# A nanobody against a bacterial biotin/lipoyl-binding carrier protein

The starting design is a nanobody of 119 residues, modelled against the strands and neighboring loops of a bacterial biotin/lipoyl-binding carrier protein.

Target sequence: MARVQVKAELTGNLWKIVVEEGQPVGADETLMILESMKMEIPVNAPQAGRVTKIHVREGQTVQEGQLLAEVD

Starting nanobody: EVQLVESGGGLVQAGGSLRLSCAASGFTDSFFLYGWYRQAPGKQRVVVASIYRSGRITYPDSVKGRFTISRDNAKNTVYLQMNSLKPEDTAVYYCAKIGYKEGRVTRHWGQGTQVTVSS

Predicted structure:
Amino acid sequence: MARVQVKAELTGNLWKIVVEEGQPVGADETLMILESMKMEIPVNAPQAGRVTKIHVREGQTVQEGQLLAEVD
Amino acid sequence: EVQLVESGGGLVQAGGSLRLSCAASGFTDSFFLYGWYRQAPGKQRVVVASIYRSGRITYPDSVKGRFTISRDNAKNTVYLQMNSLKPEDTAVYYCAKIGYKEGRVTRHWGQGTQVTVSS
Repeated sequence: MARVQVKAELTGNLWKIVVEEGQPVGADETLMILESMKMEIPVNAPQAGRVTKIHVREGQTVQEGQLLAEVD
Repeated sequence: EVQLVESGGGLVQAGGSLRLSCAASGFTDSFFLYGWYRQAPGKQRVVVASIYRSGRITYPDSVKGRFTISRDNAKNTVYLQMNSLKPEDTAVYYCAKIGYKEGRVTRHWGQGTQVTVSS
């Protein structure tokens, strides 16, 4: 019932989103990839669930702590 | 033309080991990651290992320490070494490639290979 918020662990560019809203995902499944200082950093689901919302777009700069997605 | 082909599944007793292989051929896209997934009867397909283009590797807690993913770039082959197998690991195991072509995300799945762990 409680939603889990997926937040950026560091400031970077939202390079690719590899899931869609409504998509079921398992724990540790990759949701998107950030690019920061030329490193590719995966953002993975913290728990199994369904991706209910994606708050960001490819190419967007995101700040550390920014809400990226919700999984419940 | 584009194929992921899994092999190495079979029947094994609890405590045993198996090594799965996933040969990738015919791809014209790049990749972000390869993953191994499994699907037990009546359950959803779930990821059990991922290896990223950067070399980063992730595992869920349920298999951490028992499963090891690796990749041989020269052979375009991804492996899953499964040790200390339990009956709960019984499933069809699938290889997946997530990549991109012309700016769009692509997903490819293999046909699956059955792993059966008897008690």

Residues are numbered sequentially along each chain, not by an antibody scheme. In CDR1, F32 rests against target W15, K16, V18 and I33, while L33 meets target T30. In CDR2, Y52 lies across target T30 and P42 and hydrogen-bonds to T30 and N44. Binder R53 leans on target W15 and forms a salt bridge with E40, and binder R56 touches target P42. From CDR3, I98, V105 and R107 gather around target V18, while framework V47 meets target E29.

All structures and changes in binding described here come from computation, not experiment.

## Y52T

The first mutant puts threonine in place of binder Y52, which contacts target T30, P42 and N44. The predicted loss is large, and the nanobody can no longer be placed reliably. Threonine keeps a hydroxyl but is probably too short to span the same surface. Y52 stays.

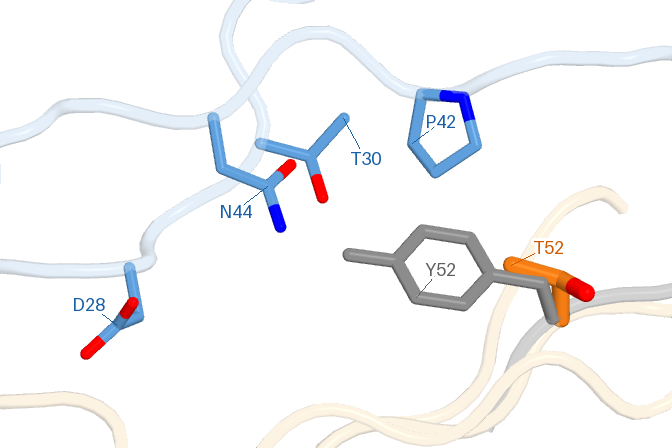
Y52T laid onto the earlier pose near target D28, T30, P42 and N44, with the old side chain gray, the new orange and target residues blue. Each close-up shows one of several predicted models, with close polar atoms joined by dashes; the description keeps to bonds found in a majority of the models.

## Y59F and R107T

Binder Y59 grazes target D28, and binder R107 hydrogen-bonds to the backbone of target V18. Changing them to phenylalanine and threonine is computed to be strongly unfavorable. No dependable binding arrangement emerges, and the loss cannot be assigned to either edit alone. Neither is kept.

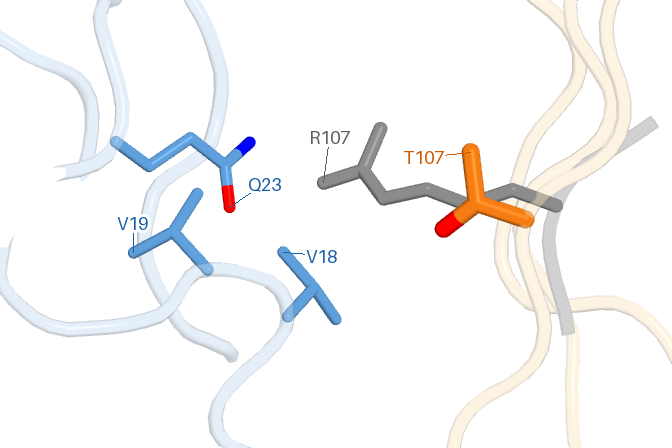
R107T with target V18, V19 and Q23.

## Y100E

Glutamate replaces Y100, a CDR3 residue without a lasting target contact. This edit is expected to enhance affinity greatly, and the mutant becomes the best design so far.

E100 forms a salt bridge with target K16, and this pairing of opposite charges is the likely source of the gain. Elsewhere, binder S54 gains hydrogen bonds and packing with target E40, while binder R53 loses its salt bridge. Binder F32 and L33 ease away from target I33 and T30, respectively.

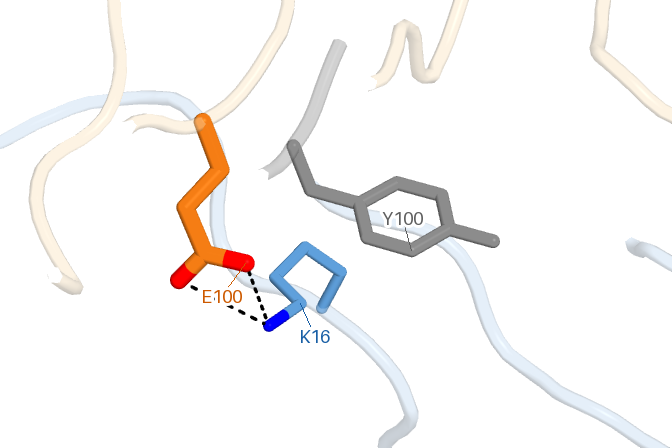
Y100E beside target K16.

## F32D and L33S

Binder F32 covers target W15, K16 and V18, while its neighbor L33 now only brushes target T30. Substituting aspartate and serine brings a large predicted loss, and both edits are dropped. The model finds no trustworthy placement. Burying a charge against a largely nonpolar patch is a plausible cause, though serine may contribute.

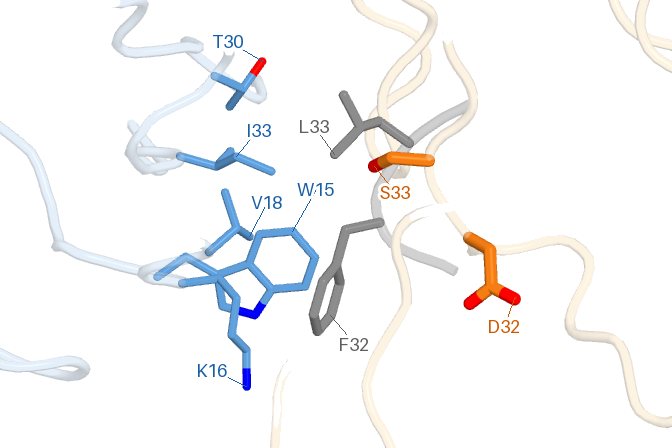
F32D and L33S laid onto the earlier pose, with target W15, K16, V18, T30 and I33.

## Y52N

Asparagine replaces binder Y52, which hydrogen-bonds to target T30 and N44 and lies against T30, I33 and P42. Affinity is expected to fall sharply, so tyrosine remains.

N52 bonds to the backbone of target E40 instead. Binder F32 and R53 recover their earlier contacts, but hydrogen bonds disappear between binder Y37 and target E29 and between binder S54 and target E40. A small amide apparently cannot stand in for the ring and its hydroxyl.

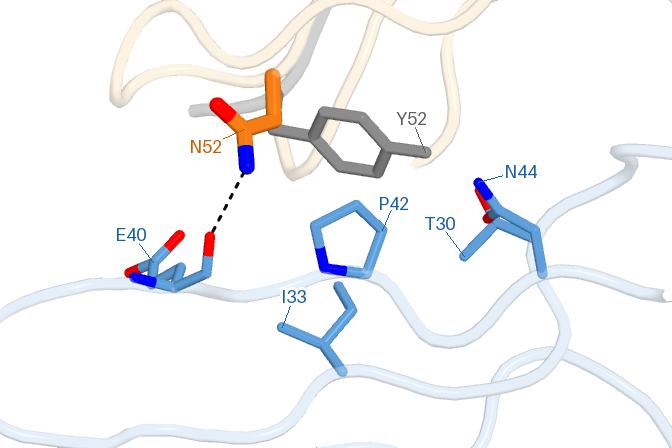
Y52N among target T30, I33, E40, P42 and N44.

## S54L

In CDR2, S54 touches target E40 and hydrogen-bonds to it through both backbone and side chain. Leucine here gives a predicted gain and is carried forward. L54 gives up those bonds but lies against E40, and binder R53 regains its salt bridge to that residue. Leucine may suit the nonpolar stem of the glutamate, and the restored charge pair may also help.

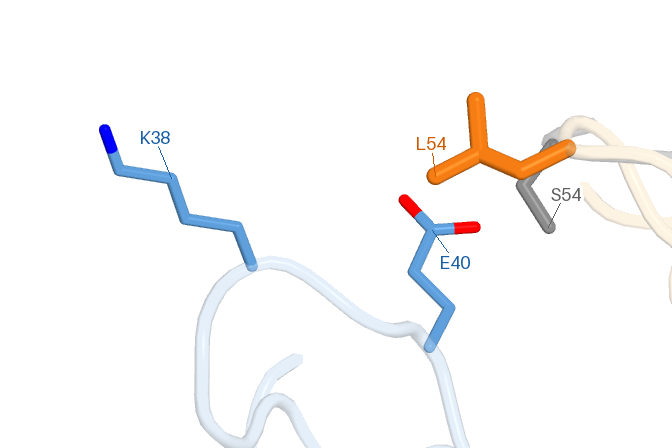
S54L near target K38 and E40.

## F32I

This mutant exchanges binder F32, which sits against target W15, K16 and V18, for isoleucine. Predicted binding is essentially unchanged, and F32 is retained. I32 meets the same residues, suggesting that an aliphatic group can serve here. Added contacts from binder L33, L54 and E100 bring no evident benefit.

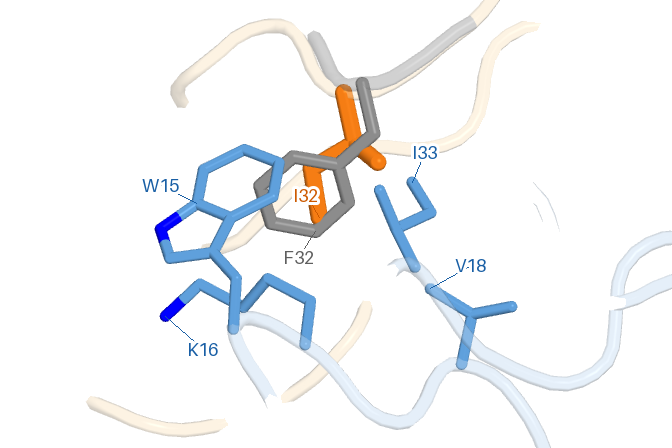
F32I with target W15, K16, V18 and I33.

## F31L

Binder F31, in CDR1, has no persistent contact with the target. Its replacement by leucine is computed to be neutral and is not adopted. L31 also stays clear of the target, which probably explains the indifference.

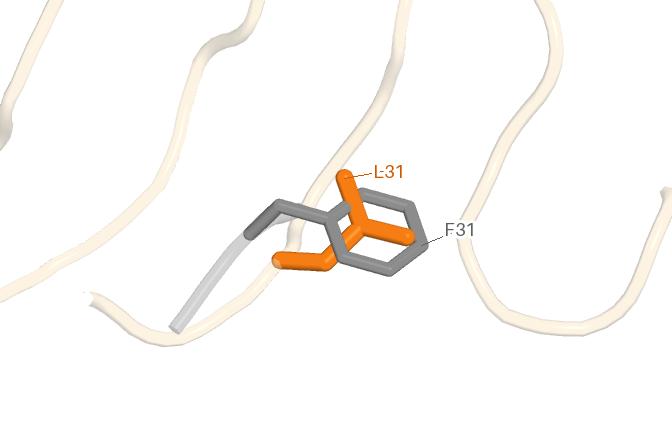
F31L, with no target residue close enough to draw.

## L54N

Binder L54, resting against target E40, becomes asparagine. A large predicted loss follows, and leucine stays. N54 hydrogen-bonds to the backbone of E40, and binder F32 regains target I33. As with serine, a polar group seems to offer less here than nonpolar packing, perhaps because it must shed water to make its bond.

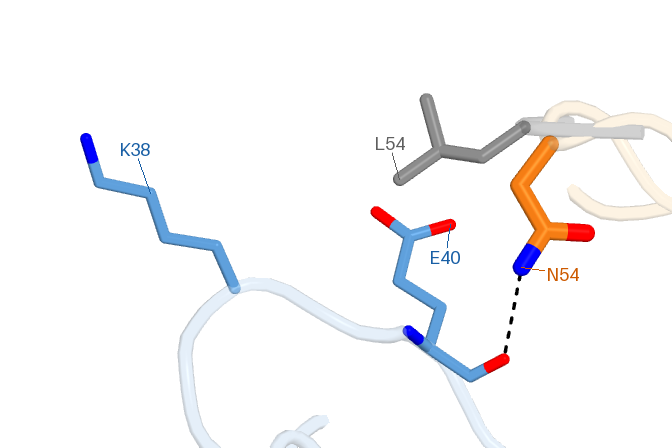
L54N near target K38 and E40.

## Y52I

Isoleucine takes the place of binder Y52, the partner of target T30, P42 and N44. The edit is expected to reduce affinity and is set aside. I52 contacts target I33, E40 and P42, and binder L33 settles against T30, but the hydrogen bonds to T30 and N44 are gone. Nonpolar contact appears to replace only part of what tyrosine supplies.

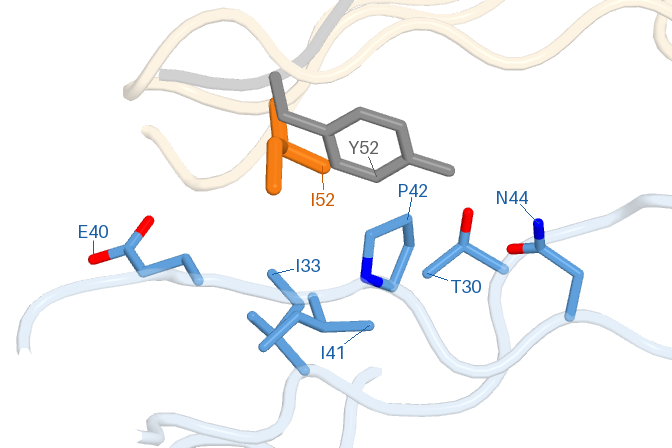
Y52I among target T30, I33, E40, I41, P42 and N44.

## E100W

Binder E100, salt-bridged to target K16, is changed to tryptophan. The computed effect is strongly unfavorable, so glutamate is kept. W100 lies against K16, and binder F32 and L33 gain packing, yet these contacts apparently cannot make up for the lost charge pair.

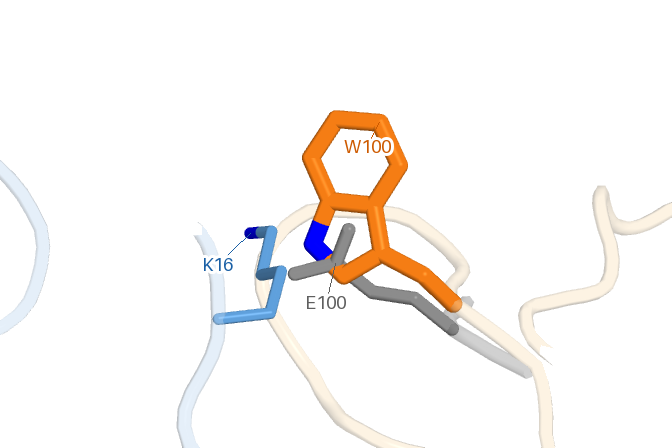
E100W beside target K16.

## L33Q

Binder L33 makes only glancing contact with target T30. Glutamine in its place produces a predicted loss and is not retained. Q33 does hydrogen-bond to T30, but that bond may not repay the cost of removing water from the amide.

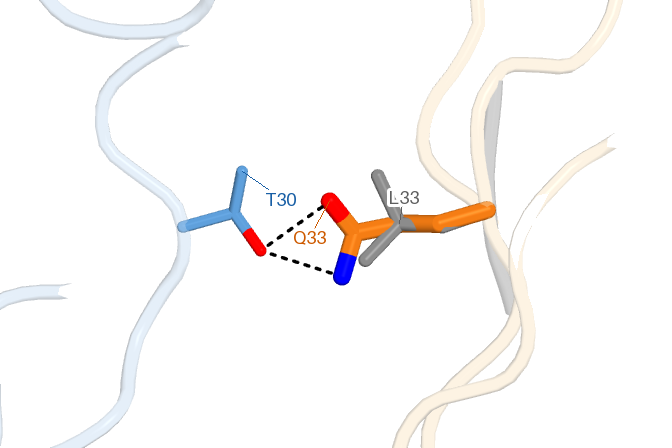
L33Q beside target T30.

## F32I and K101L

Isoleucine at binder position 32, facing target W15, K16 and V18, is now paired with leucine in place of K101, a CDR3 residue with no stable target contact. Computed affinity stays about level, and neither edit is carried forward. I32 preserves the contacts of phenylalanine, while L101 remains unengaged. Extra packing by binder L33 and E100 again makes no clear difference.

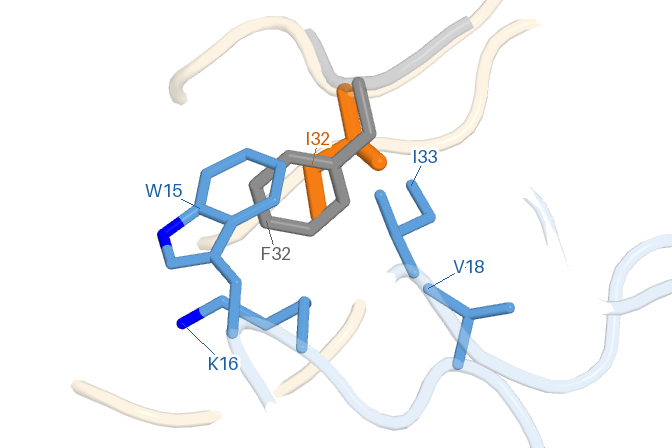
F32I in the double mutant, with target W15, K16, V18 and I33.

## E100M

Methionine replaces binder E100, the charge partner of target K16. This is computed to be unfavorable, and E100 stays. M100 touches the lysine but cannot form a salt bridge. Tyrosine, tryptophan and methionine all trail glutamate, which points to charge as the useful property.

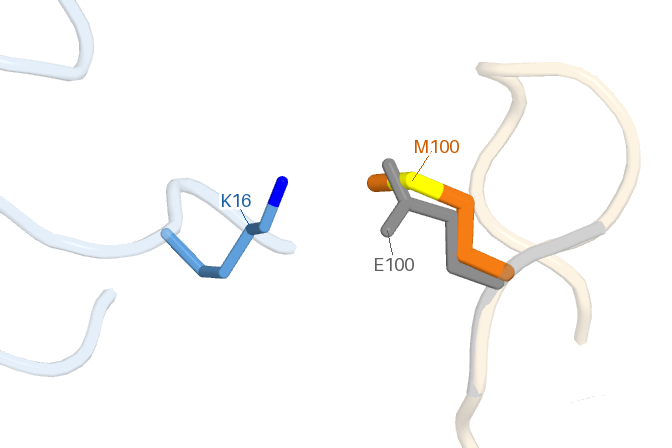
E100M beside target K16.

## R56T and I57T

Two CDR2 residues become threonine: R56, which leans on target P42, and I57, which has no sustained target contact. Together the edits are expected to enhance affinity, and both enter the best design so far.

T56 keeps contact with P42 and also rests against target E40, hydrogen-bonding to it through backbone and side chain. Binder L54 adds a backbone bond to E40 and binder T58 meets P42, although binder R53 loses its salt bridge. T57 remains off the interface. The network around E40 is a likely explanation, but neither edit is tested alone.

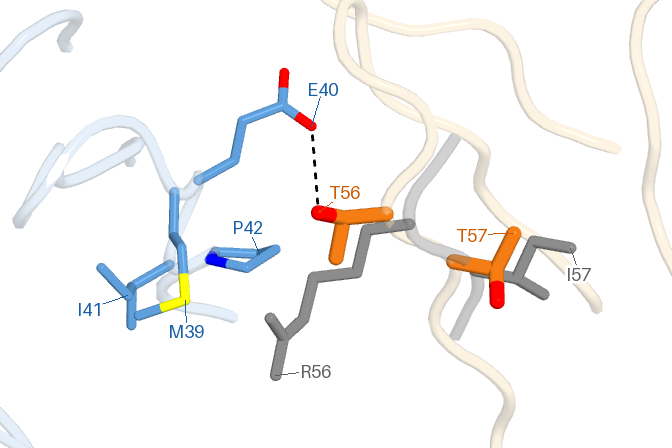
R56T and I57T with target M39, E40, I41 and P42.

## F32I alongside T56 and T57

With CDR2 altered, binder F32 still covers target W15, K16 and V18, and isoleucine is substituted once more. No appreciable change in binding is predicted, so F32 remains. I32 holds the same partners, while binder L33 and E100 add packing against target T30 and K16, respectively. The patch seems to accept either hydrophobic shape.

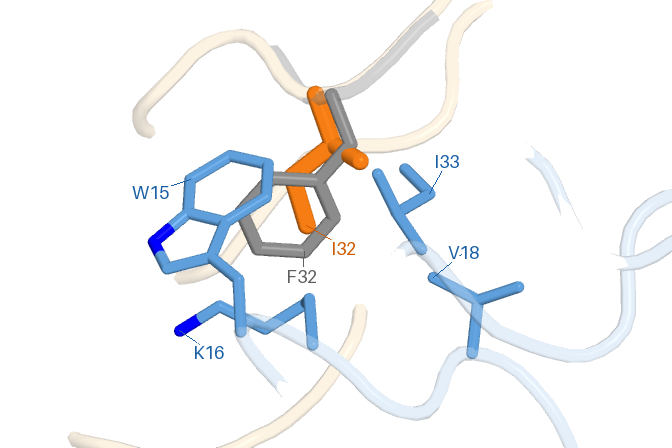
F32I with target W15, K16, V18 and I33.

## R107M

Binder R107, hydrogen-bonded to the backbone of target V18, becomes methionine. Expected affinity is about the same, and arginine is retained. M107 makes no lasting target contact, and the bond from binder Y37 to target E29 also vanishes. Both bonds therefore look dispensable here, so the earlier result for Y59F with R107T may reflect something other than the missing arginine bond.

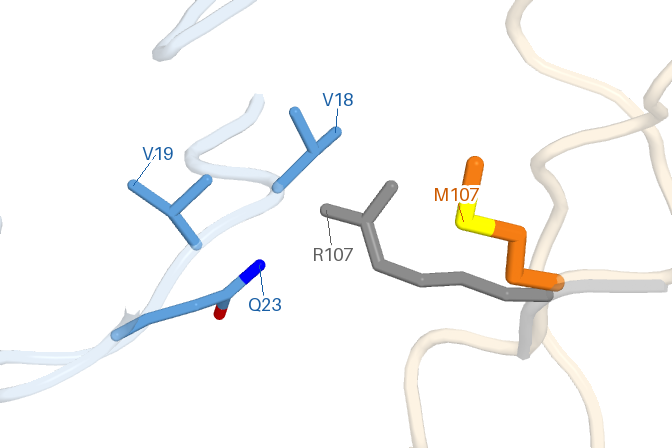
R107M with target V18, V19 and Q23.

## L33G

Glycine removes the side chain of binder L33, which only skims target T30. The result is a predicted loss, and leucine is kept. G33 does not engage the target, and binder I98 loses contact with target V18. Since glutamine also falls short, leucine may act as a nonpolar support for the neighboring binder loops.

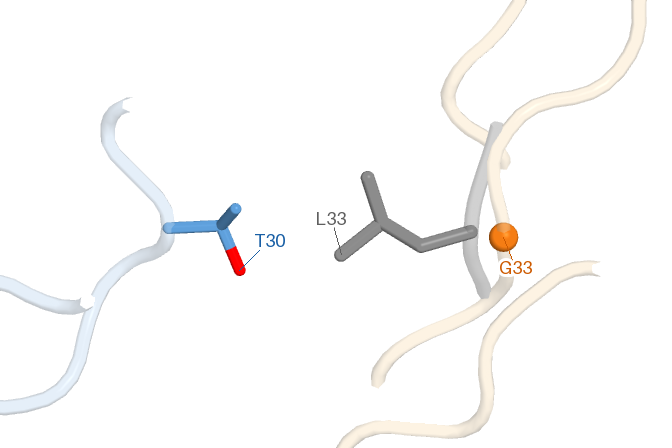
L33G beside target T30.

## F32D and G55R

Aspartate replaces binder F32 over target W15, K16 and V18, while arginine replaces binder G55, which lightly contacts target E40. The pair is expected to reduce affinity severely and is discarded. No convincing complex is modelled. Both mutants containing F32D behave this way, casting suspicion on the aspartate, but each carries a second edit that could be responsible.

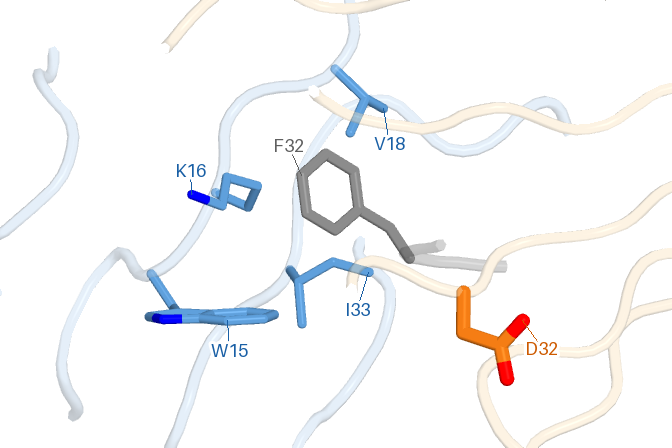
F32D with target W15, K16, V18 and I33.

## The final design

The best design overall carries S54L, R56T, I57T and Y100E. It shows a large predicted gain over the start, and its interface is modelled with confidence.

Final nanobody: EVQLVESGGGLVQAGGSLRLSCAASGFTDSFFLYGWYRQAPGKQRVVVASIYRLGTTTYPDSVKGRFTISRDNAKNTVYLQMNSLKPEDTAVYYCAKIGEKEGRVTRHWGQGTQVTVSS

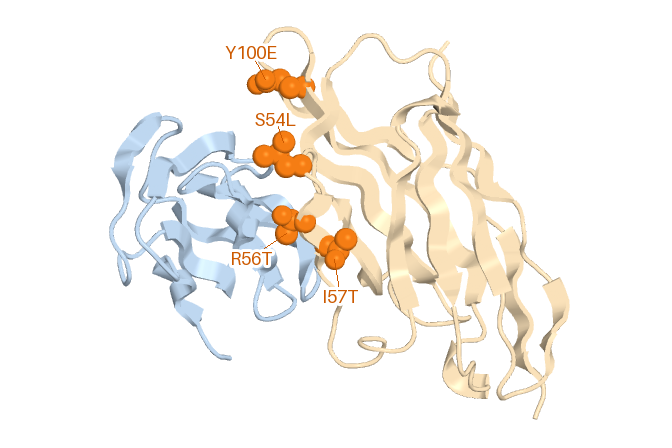
The whole final complex, with the target pale blue, the binder pale orange and side chains that differ from the start as orange spheres.

## What this target wants from a binder

The predictions favor tyrosine at binder position 52, combining contact around target T30 and P42 with hydrogen bonds to T30 and N44. They also favor glutamate at position 100 opposite target K16, even though the like-charged target E58 lies nearby in the final model.

Around target E40 and P42, the preferred CDR2 has leucine at 54 and the threonine pair at 56 and 57. The patch formed by target W15, K16 and V18 accepts phenylalanine or isoleucine at binder position 32, and leucine is preferred at 33 despite its light contact. Binder positions 31, 101 and 107 tolerate the nonpolar replacements tried.

The predictions argue against smaller side chains at 52, uncharged ones at 100, small polar ones at 54, and glutamine or glycine at 33. Less certainly, they warn against aspartate at 32. An added hydrogen bond or contact is not enough by itself, since several mutants gain one and still lose predicted affinity.